# Designing an antibody Fv against a NIL domain-containing protein

This site posed the problem of covering nonpolar side chains while accommodating the charges scattered among them. The largely helical surface, on a NIL domain-containing protein from Planctomycetota, mixed leucine, isoleucine and aromatic rings with lysine, arginine and acidic residues, which are costly to strip of water.

Target sequence: MSQGKRFFSMTFSQQLVNEPILHSISSKFGVEFNIVSANVSDSFGNLSLSLAGEDDKLQAALTYLRERGVDIEELPQPVNV

Starting Fv: VH: QVQLLESGAVLARPGTSVKISCKASGFDITDHELHWVKQRPGQGLEWIGGNFVEFNVKMYDPKFQGRVTITADTSTSTVFMELSSLRSEDTAVYYCARVDGYPLAYWGQGTLVTVSS VL: DIQMTQSPSSLSASVGDRVTITCKASQDIFNFLSWYQQKPEKAPKSLIYYASNLADGVPSRFSGSGSGTDYTLTISSLQPEDFATYYCLQDFYKSDTFGGGTKVEIK

Here is the predicted structure of the unmutated complex.
């Protein structure tokens, strides 16, 4: 199976309000991400994004993010993708 | 509560292999990154590699790739590092360490490996 | 591969002195920089993560700053228990990389 896209809502704390950690997971795990929307307030950021990659690598990337304080919720896959 | 207890000191001959254990208590190793770090006597710290245990995703420093294997046994809550083709420069203390909100937050006590020349 | 250059390699200071230690990355590490303290015969202990955040239980005299390729650990008023070797670590890229260490000696 080629890469399947999975969609997530990710909430970043004050320490992680920008997107460098997403670039880190691309470097570490070889996953591709695409930001669908961003809701940025003063000290917090929320992103809706897709991740694509091998399933074990994608799951490891989620563990990596969660251990660093990223709050993650998987979203329903959009229709007609 | 969180504890990483490493196996005892090892005396090894060049060209052989060594396997070090790191027994975890106070947490579920499948939920965490477990890493290994080398320190030669009187020298600095060197990262060897890491393991995302549940998904068996491993990363190694290129200097060790091909000679190091990191594994886990979830039934005994133990992470292992095996280093093959031992050389004198492999004489070092080897630490296991766990991520917790930030990199390498908890450390084992270290395992001394001595490679006789 | 990322090179992490830490300076100075050693220093001597008096109790109460302000001490600064620097760590320079060969390319941008986007604040993925941690600091560790290691005393003789002991495992390292976390001090700072994500460039500037204090790890749990670390005294406020420790602080971290910097961005891009240049990062600094500061001890605002050196105490006798701060005699140790300090290491930086980058964990942005596929391989993690430690700096070479800075040994701090108390006069």
């Amino acid at each position: 199976m080629s890469q399947g896209k999975r969609f997530f809502s990710m909430t970043f704390s004050q320490q992680l309000v920008n997107e460098p950690i997403l670039h880190s997971i691309s470097s570490k795990f070889g996953v591709e991400f695409n930001i669908v929307s961003a809701n940025v307030s003063d000290s917090f950021g929320n992103l809706s994004l897709s991740l694509a990659g091998e399933d074990d690598k994608l799951q490891a990337a989620l563990t990596y993010l969660r251990e660093r304080g990223v709050d993650i919720e998987e979203l329903p896959q959009p229709v007609n993708v | 509560q969180v504890q990483l207890l490493e196996s005892g000191a090892v005396l090894a001959r060049p060209g052989t292999s060594v396997k070090i254990s790191c027994k975890a208590s106070g947490f579920d190793i499948t939920d965490h990154e477990l890493h290994w770090v080398k320190q030669r006597p009187g020298q600095g710290l060197e990262w060897i590699g890491g393991n995302f245990v549940e998904f068996n995703v491993k990363m190694y420093d290129p200097k060790f790739q091909g000679r190091v294997t990191i594994t886990a046994d979830t039934s005994t809550s133990t992470v292992f590092m095996e280093l093959s083709s031992l050389r004198s420069e492999d004489t070092a203390v080897y630490y296991c360490a766990r991520v917790d909100g930030y990199p390498l937050a908890y450390w084992g006590q270290g395992t001394l490996v001595t490679v006789s020349s | 591969d990322i090179q992490m250059t830490q300076s100075p390699s050693s220093l001597s200071a008096s109790v109460g002195d302000r001490v600064t230690i620097t760590c320079k990355a060969s390319q941008d590490i986007f604040n993925f920089l941690s600091w560790y303290q290691q005393k003789p015969e002991k495992a390292p202990k976390s001090l700072i993560y994500y460039a500037s955040n204090l790890a749990d239980g670390v005294p406020s005299r420790f602080s971290g700053s910097g961005s891009g390729t240049d990062y600094t650990l500061t001890i605002s008023s050196l105490q006798p228990e701060d005699f140790a070797t300090y290491y930086c670590l980058q964990d942005f890229y596929k391989s993690d990389t430690f700096g070479g260490g800075t040994k701090v000696e108390i006069k």

All structures and binding outcomes described here came from computation, and none was measured. Numbering is sequential along each chain. Binder residues are labelled VH or VL, and unlabelled residues belong to the target. Each variant was made from and compared with the incumbent, the best design so far.

1. With VL F32Y+Y50N+F92N, predicted affinity fell. In the starting design, VL Phe32 lay against Ile21 and Ser24, VL Tyr50 against Gln15 and Leu16, and VL Phe92 against Pro20, His23 and Ser24. The variant could not be placed reliably, so lost aromatic packing was only a possible explanation.

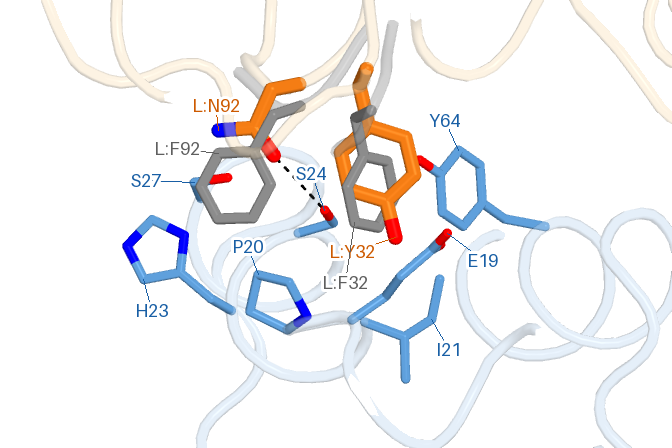
VL F92N and F32Y near Pro20, Ile21, His23 and Ser24, with old side chains gray, new ones orange and target residues blue. These views use one predicted model apiece and draw its polar contacts as dashes; only those that persist from model to model count as bonds in the text.

2. VH D31E left predicted affinity about level. Both acids only grazed Thr63 and Glu67, so the extra methylene found nothing to do. The starting design stayed the incumbent.

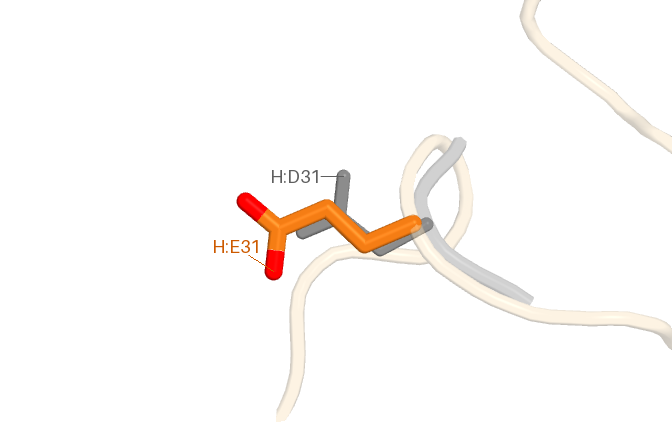
VH D31E, with no target residue near enough to be drawn.

3. VH E33R lowered predicted affinity. VH Glu33, in CDR-H1, had formed a salt bridge with Arg68 while sitting close to the like charge of Glu67. Arginine may have swapped that repulsion for one with Arg68, although no dependable model of the complex emerged.

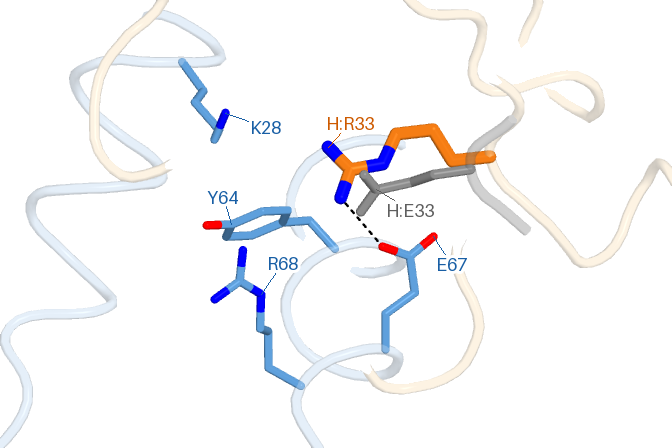
VH E33R with Lys28, Tyr64, Glu67 and Arg68.

4. Predicted affinity rose with VH E33M. Methionine kept the backbone hydrogen bond to Glu67 and shed both the salt bridge and the repulsion. Facing neighbours of opposite sign, this position apparently suited a neutral side chain better than either charge. Elsewhere, VL Tyr50 shifted from Leu16 toward Asn18, Glu19 and Pro20. This variant became the incumbent.

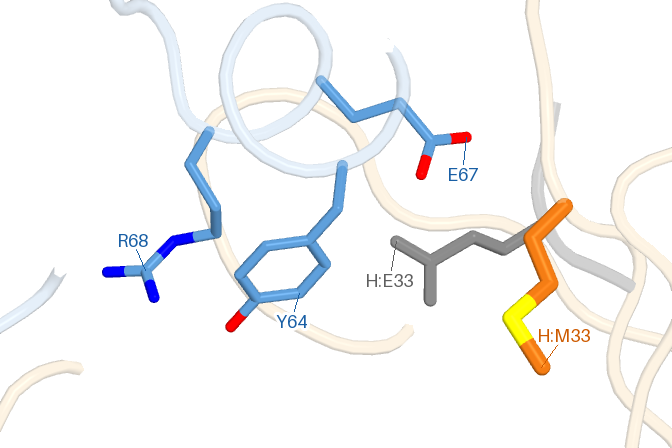
VH E33M beside Tyr64, Glu67 and Arg68.

5. VH Y102W + VL F92Y raised predicted affinity. In CDR-H3, VH Tyr102 had scarcely reached Arg68, whereas tryptophan packed against Leu16, Ile21 and Arg68. Its broad indole ring suits both aliphatic groups and arginine. VL Tyr92 retained the phenylalanine's contacts with His23 and Ser24, making the tryptophan the likelier contributor, though this pair could not establish that. Both changes were carried forward.

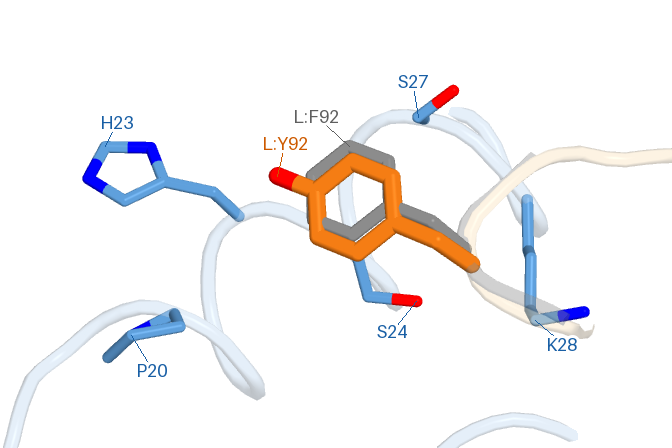
VL F92Y among Pro20, His23, Ser24, Ser27 and Lys28.

6. For VH F52W + VL F32Y+N53Y, predicted affinity fell sharply. VH Phe52 had nestled among Phe29, Ala60, Thr63 and Tyr64, and VL Phe32 against Pro20, Ile21 and Ser24, while VL Asn53 merely brushed Gln15. Larger rings may have crowded the two packed sites, but the variant's placement was too uncertain to tell.

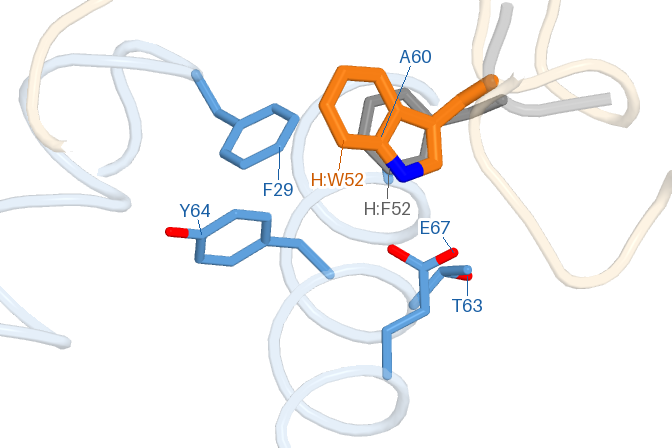
VH F52W with Phe29, Ala60, Thr63 and Tyr64.

7. VH H32W + VL Y92R brought a large fall in predicted affinity. Tryptophan still leaned on Glu67 but lacked the histidine's hydrogen bond to it. VL Arg92 stayed against His23 and Ser24, with its backbone hydrogen bond moving from Ser24 to Ser27. Either the lost bond or the exchange of a ring for a flexible cation could have been costly.

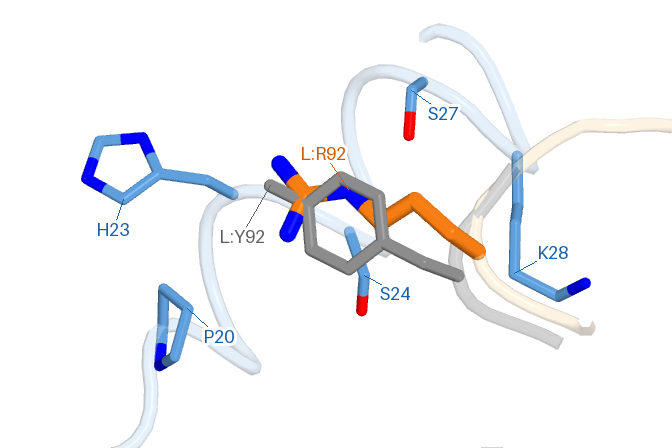
VL Y92R near His23, Ser24 and Ser27.

8. Predicted affinity dropped steeply with VH H32Y + VL K94N. Tyrosine likewise preserved packing on Glu67 without the hydrogen bond. VL residue 94 made only glancing contact near Lys28 before and after. These modest differences did not fully explain so large a fall.

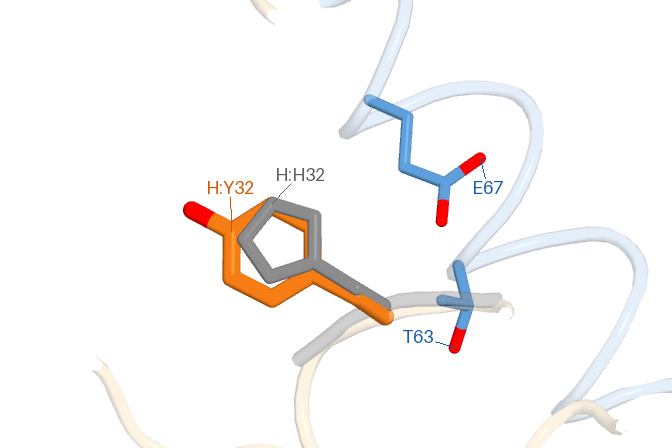
VH H32Y beside Thr63 and Glu67.

9. VL Y93T made little difference to predicted affinity. This CDR-L3 position bonded to Lys28 through the backbone, which threonine did too. Elsewhere, packing gained by VH Phe55 and VH Val57 may have offset losses at Glu67 and Ser24. The change was not kept.

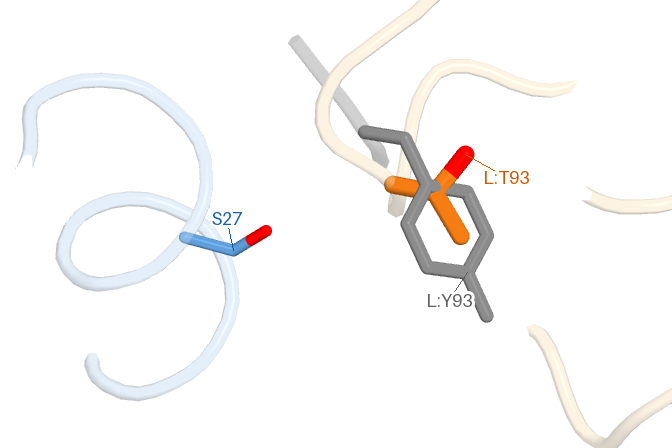
VL Y93T next to Ser27.

10. With VL F32W+Y93F, predicted affinity declined. VL Phe93 preserved the backbone bond to Lys28. VL Trp32 reached Tyr64 but left Pro20, and VH Trp102 lost contact with Ile21. The bulkier ring plausibly disturbed the way the two chains shared that isoleucine.

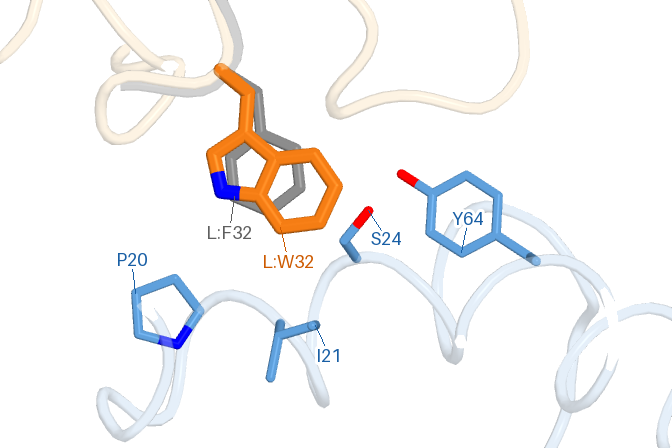
VL F32W among Pro20, Ile21, Ser24 and Tyr64.

11. Predicted affinity held roughly steady with VH G101L. Glycine had only skimmed Glu67 and Arg68; in the variant, VH Leu101 and VH Trp102 both made backbone-to-backbone hydrogen bonds with Glu67. Such bonds replace bonds to water and need not yield a net gain. The incumbent kept its glycine.

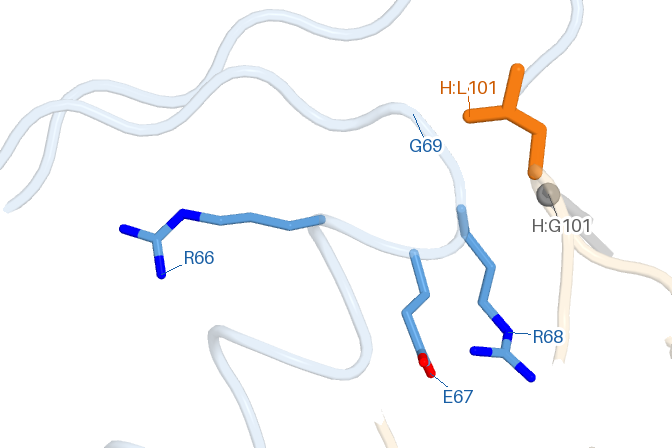
VH G101L alongside Arg66, Glu67, Arg68 and Gly69.

12. VL F32Y+Y50D+D96Y cut predicted affinity severely. VL Asp50 gained a salt bridge to Arg68, and VL Tyr32 packed on that arginine, leaving Pro20 and Ser24. Meanwhile VH Trp102 lost Ile21 and Arg68, and VL Tyr96 replaced a salt bridge to Lys28 with simple packing. The new Arg68 contacts may have displaced more useful ones.

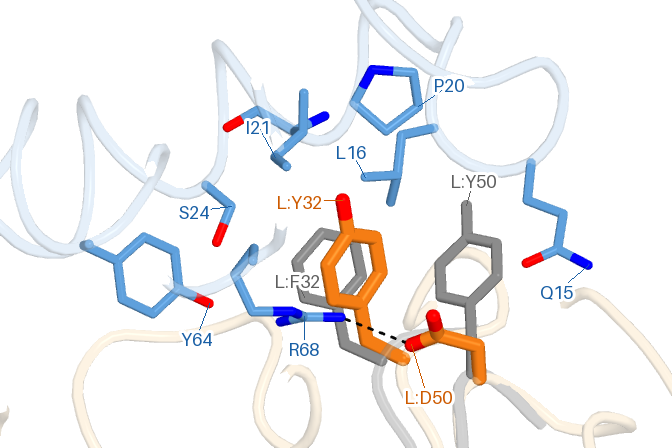
VL F32Y and Y50D with Leu16, Pro20, Ile21, Ser24 and Arg68.

13. VH E54Q+V99Q + VL D96N produced a rise in predicted affinity. VH Val99 had rested on Glu67, whereas glutamine packed against Tyr64 and hydrogen-bonded to it. VL Asn96 held Lys28 by a hydrogen bond in place of the salt bridge, and VH residue 54 had no lasting contact in either form. VH Met33 also moved its contact from Glu67 to Tyr64, and VH His32 let go of Glu67, suggesting that its hydrogen bond was dispensable here. No single change could be credited, and all three entered the incumbent.

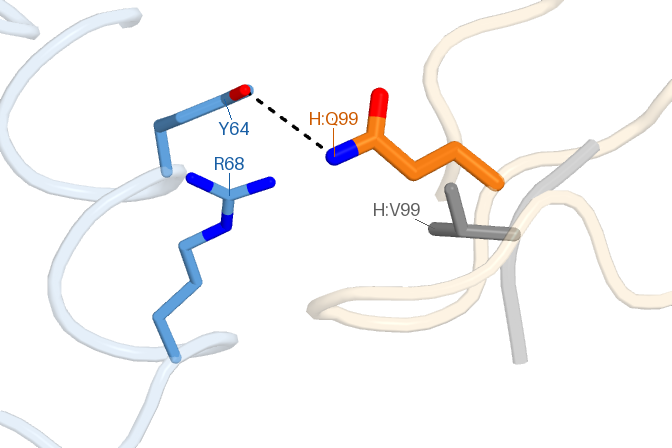
VH V99Q near Tyr64 and Arg68, with the old binder superimposed on the new pose.

14. Predicted affinity fell a long way with VH L34M+Q99L + VL F32Y. Leucine could not supply the glutamine's side-chain hydrogen bond to Tyr64, and tyrosine added a hydroxyl to a ring packed on Ile21 and Ser24. VH Leu34 had made no stable target contact. Without a trustworthy pose, the cause remained open.

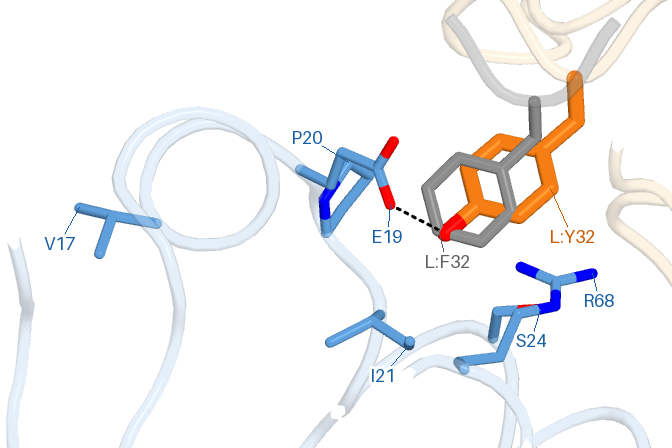
VL F32Y near Pro20, Ile21, Ser24 and Arg68.

15. The reversion VH W102Y reduced predicted affinity. Tyrosine sustained none of the indole's packing on Leu16, Ile21 and Arg68. VH Gln99 also switched its hydrogen bond from Tyr64 to Glu67, and VH Asp100 came near that like-charged glutamate. This lone change isolated the tryptophan's value, which seemed to include positioning the rest of CDR-H3.

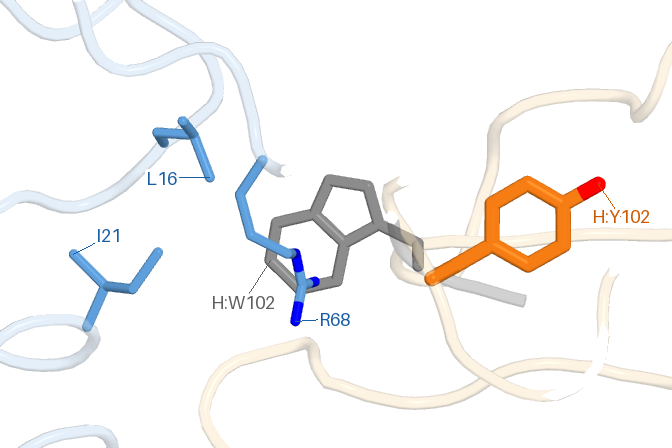
VH W102Y with Leu16, Ile21 and Arg68.

16. VH G101V + VL F30L+K94R sent predicted affinity sharply down. VH Gly101 had made a backbone hydrogen bond to Arg68, VL Phe30 had covered Pro20, and VL Lys94 had formed backbone bonds with Ser27 and Lys28. Branched valine might have strained the loop, or leucine covered the proline less well, but no reliable structure was available to check.

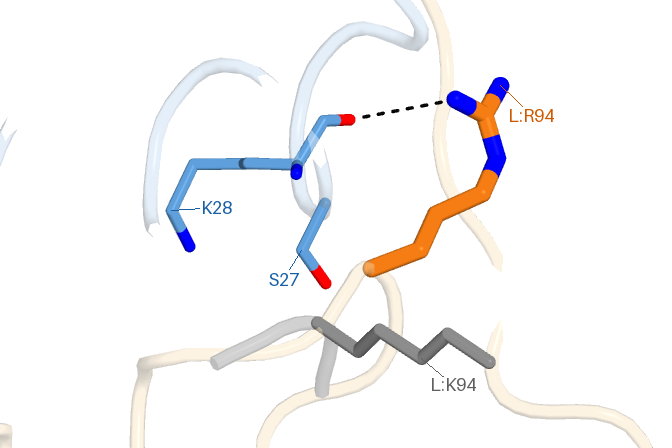
VL K94R beside Ser27 and Lys28.

17. With VL F30A+N96F, predicted affinity fell heavily. Alanine removed the ring that lay on Pro20, and phenylalanine removed the amide that bonded to Lys28. Both were plausible losses, though the variant's binding mode was unresolved. The incumbent stood.

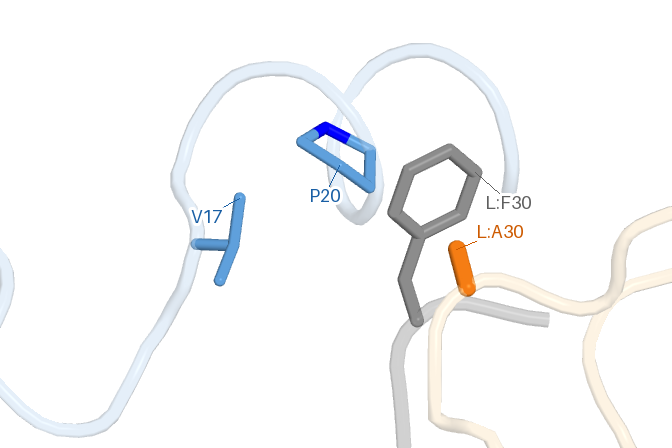
VL F30A near Val17 and Pro20.

The best design overall was variant 13, which carried VH E33M+E54Q+V99Q+Y102W and VL F92Y+D96N. Its predicted affinity was far above that of the start, and its interface was modelled with confidence.

Final Fv: VH: QVQLLESGAVLARPGTSVKISCKASGFDITDHMLHWVKQRPGQGLEWIGGNFVQFNVKMYDPKFQGRVTITADTSTSTVFMELSSLRSEDTAVYYCARQDGWPLAYWGQGTLVTVSS VL: DIQMTQSPSSLSASVGDRVTITCKASQDIFNFLSWYQQKPEKAPKSLIYYASNLADGVPSRFSGSGSGTDYTLTISSLQPEDFATYYCLQDYYKSNTFGGGTKVEIK

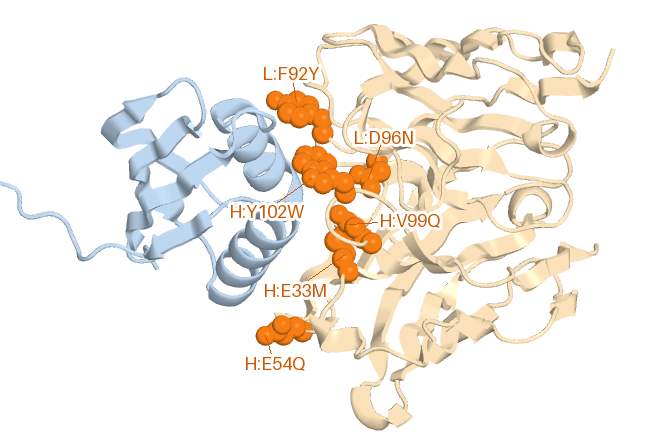
The whole final complex, with the target pale blue, the binder pale orange and side chains that differ from the start as orange spheres.

The predictions favored aromatic cover for the target's nonpolar patches. Tryptophan at VH 102, spanning Leu16, Ile21 and Arg68, had direct support. VL Phe30, Phe32 and Tyr92 covered the stretch from Pro20 to Ser24, while VH Phe52, Phe55, Val57 and Met59 covered the region around Phe29 and Ala60, though none of these was tested alone.

Near the target's charges, the predictions favored neutral methionine at VH 33 and, as part of a joint change, hydrogen-bonding amides at VH 99 and VL 96, facing Tyr64 and Lys28. VL Asp91 retained its salt bridge to Arg68. The predictions argued against either charge at VH 33 and against tyrosine at VH 102. More tentatively, because other changes came with them, they disfavored tyrosine or tryptophan at VL 32 or VH 32, aromatic rings at VL 96, and loss of the ring at VL 30.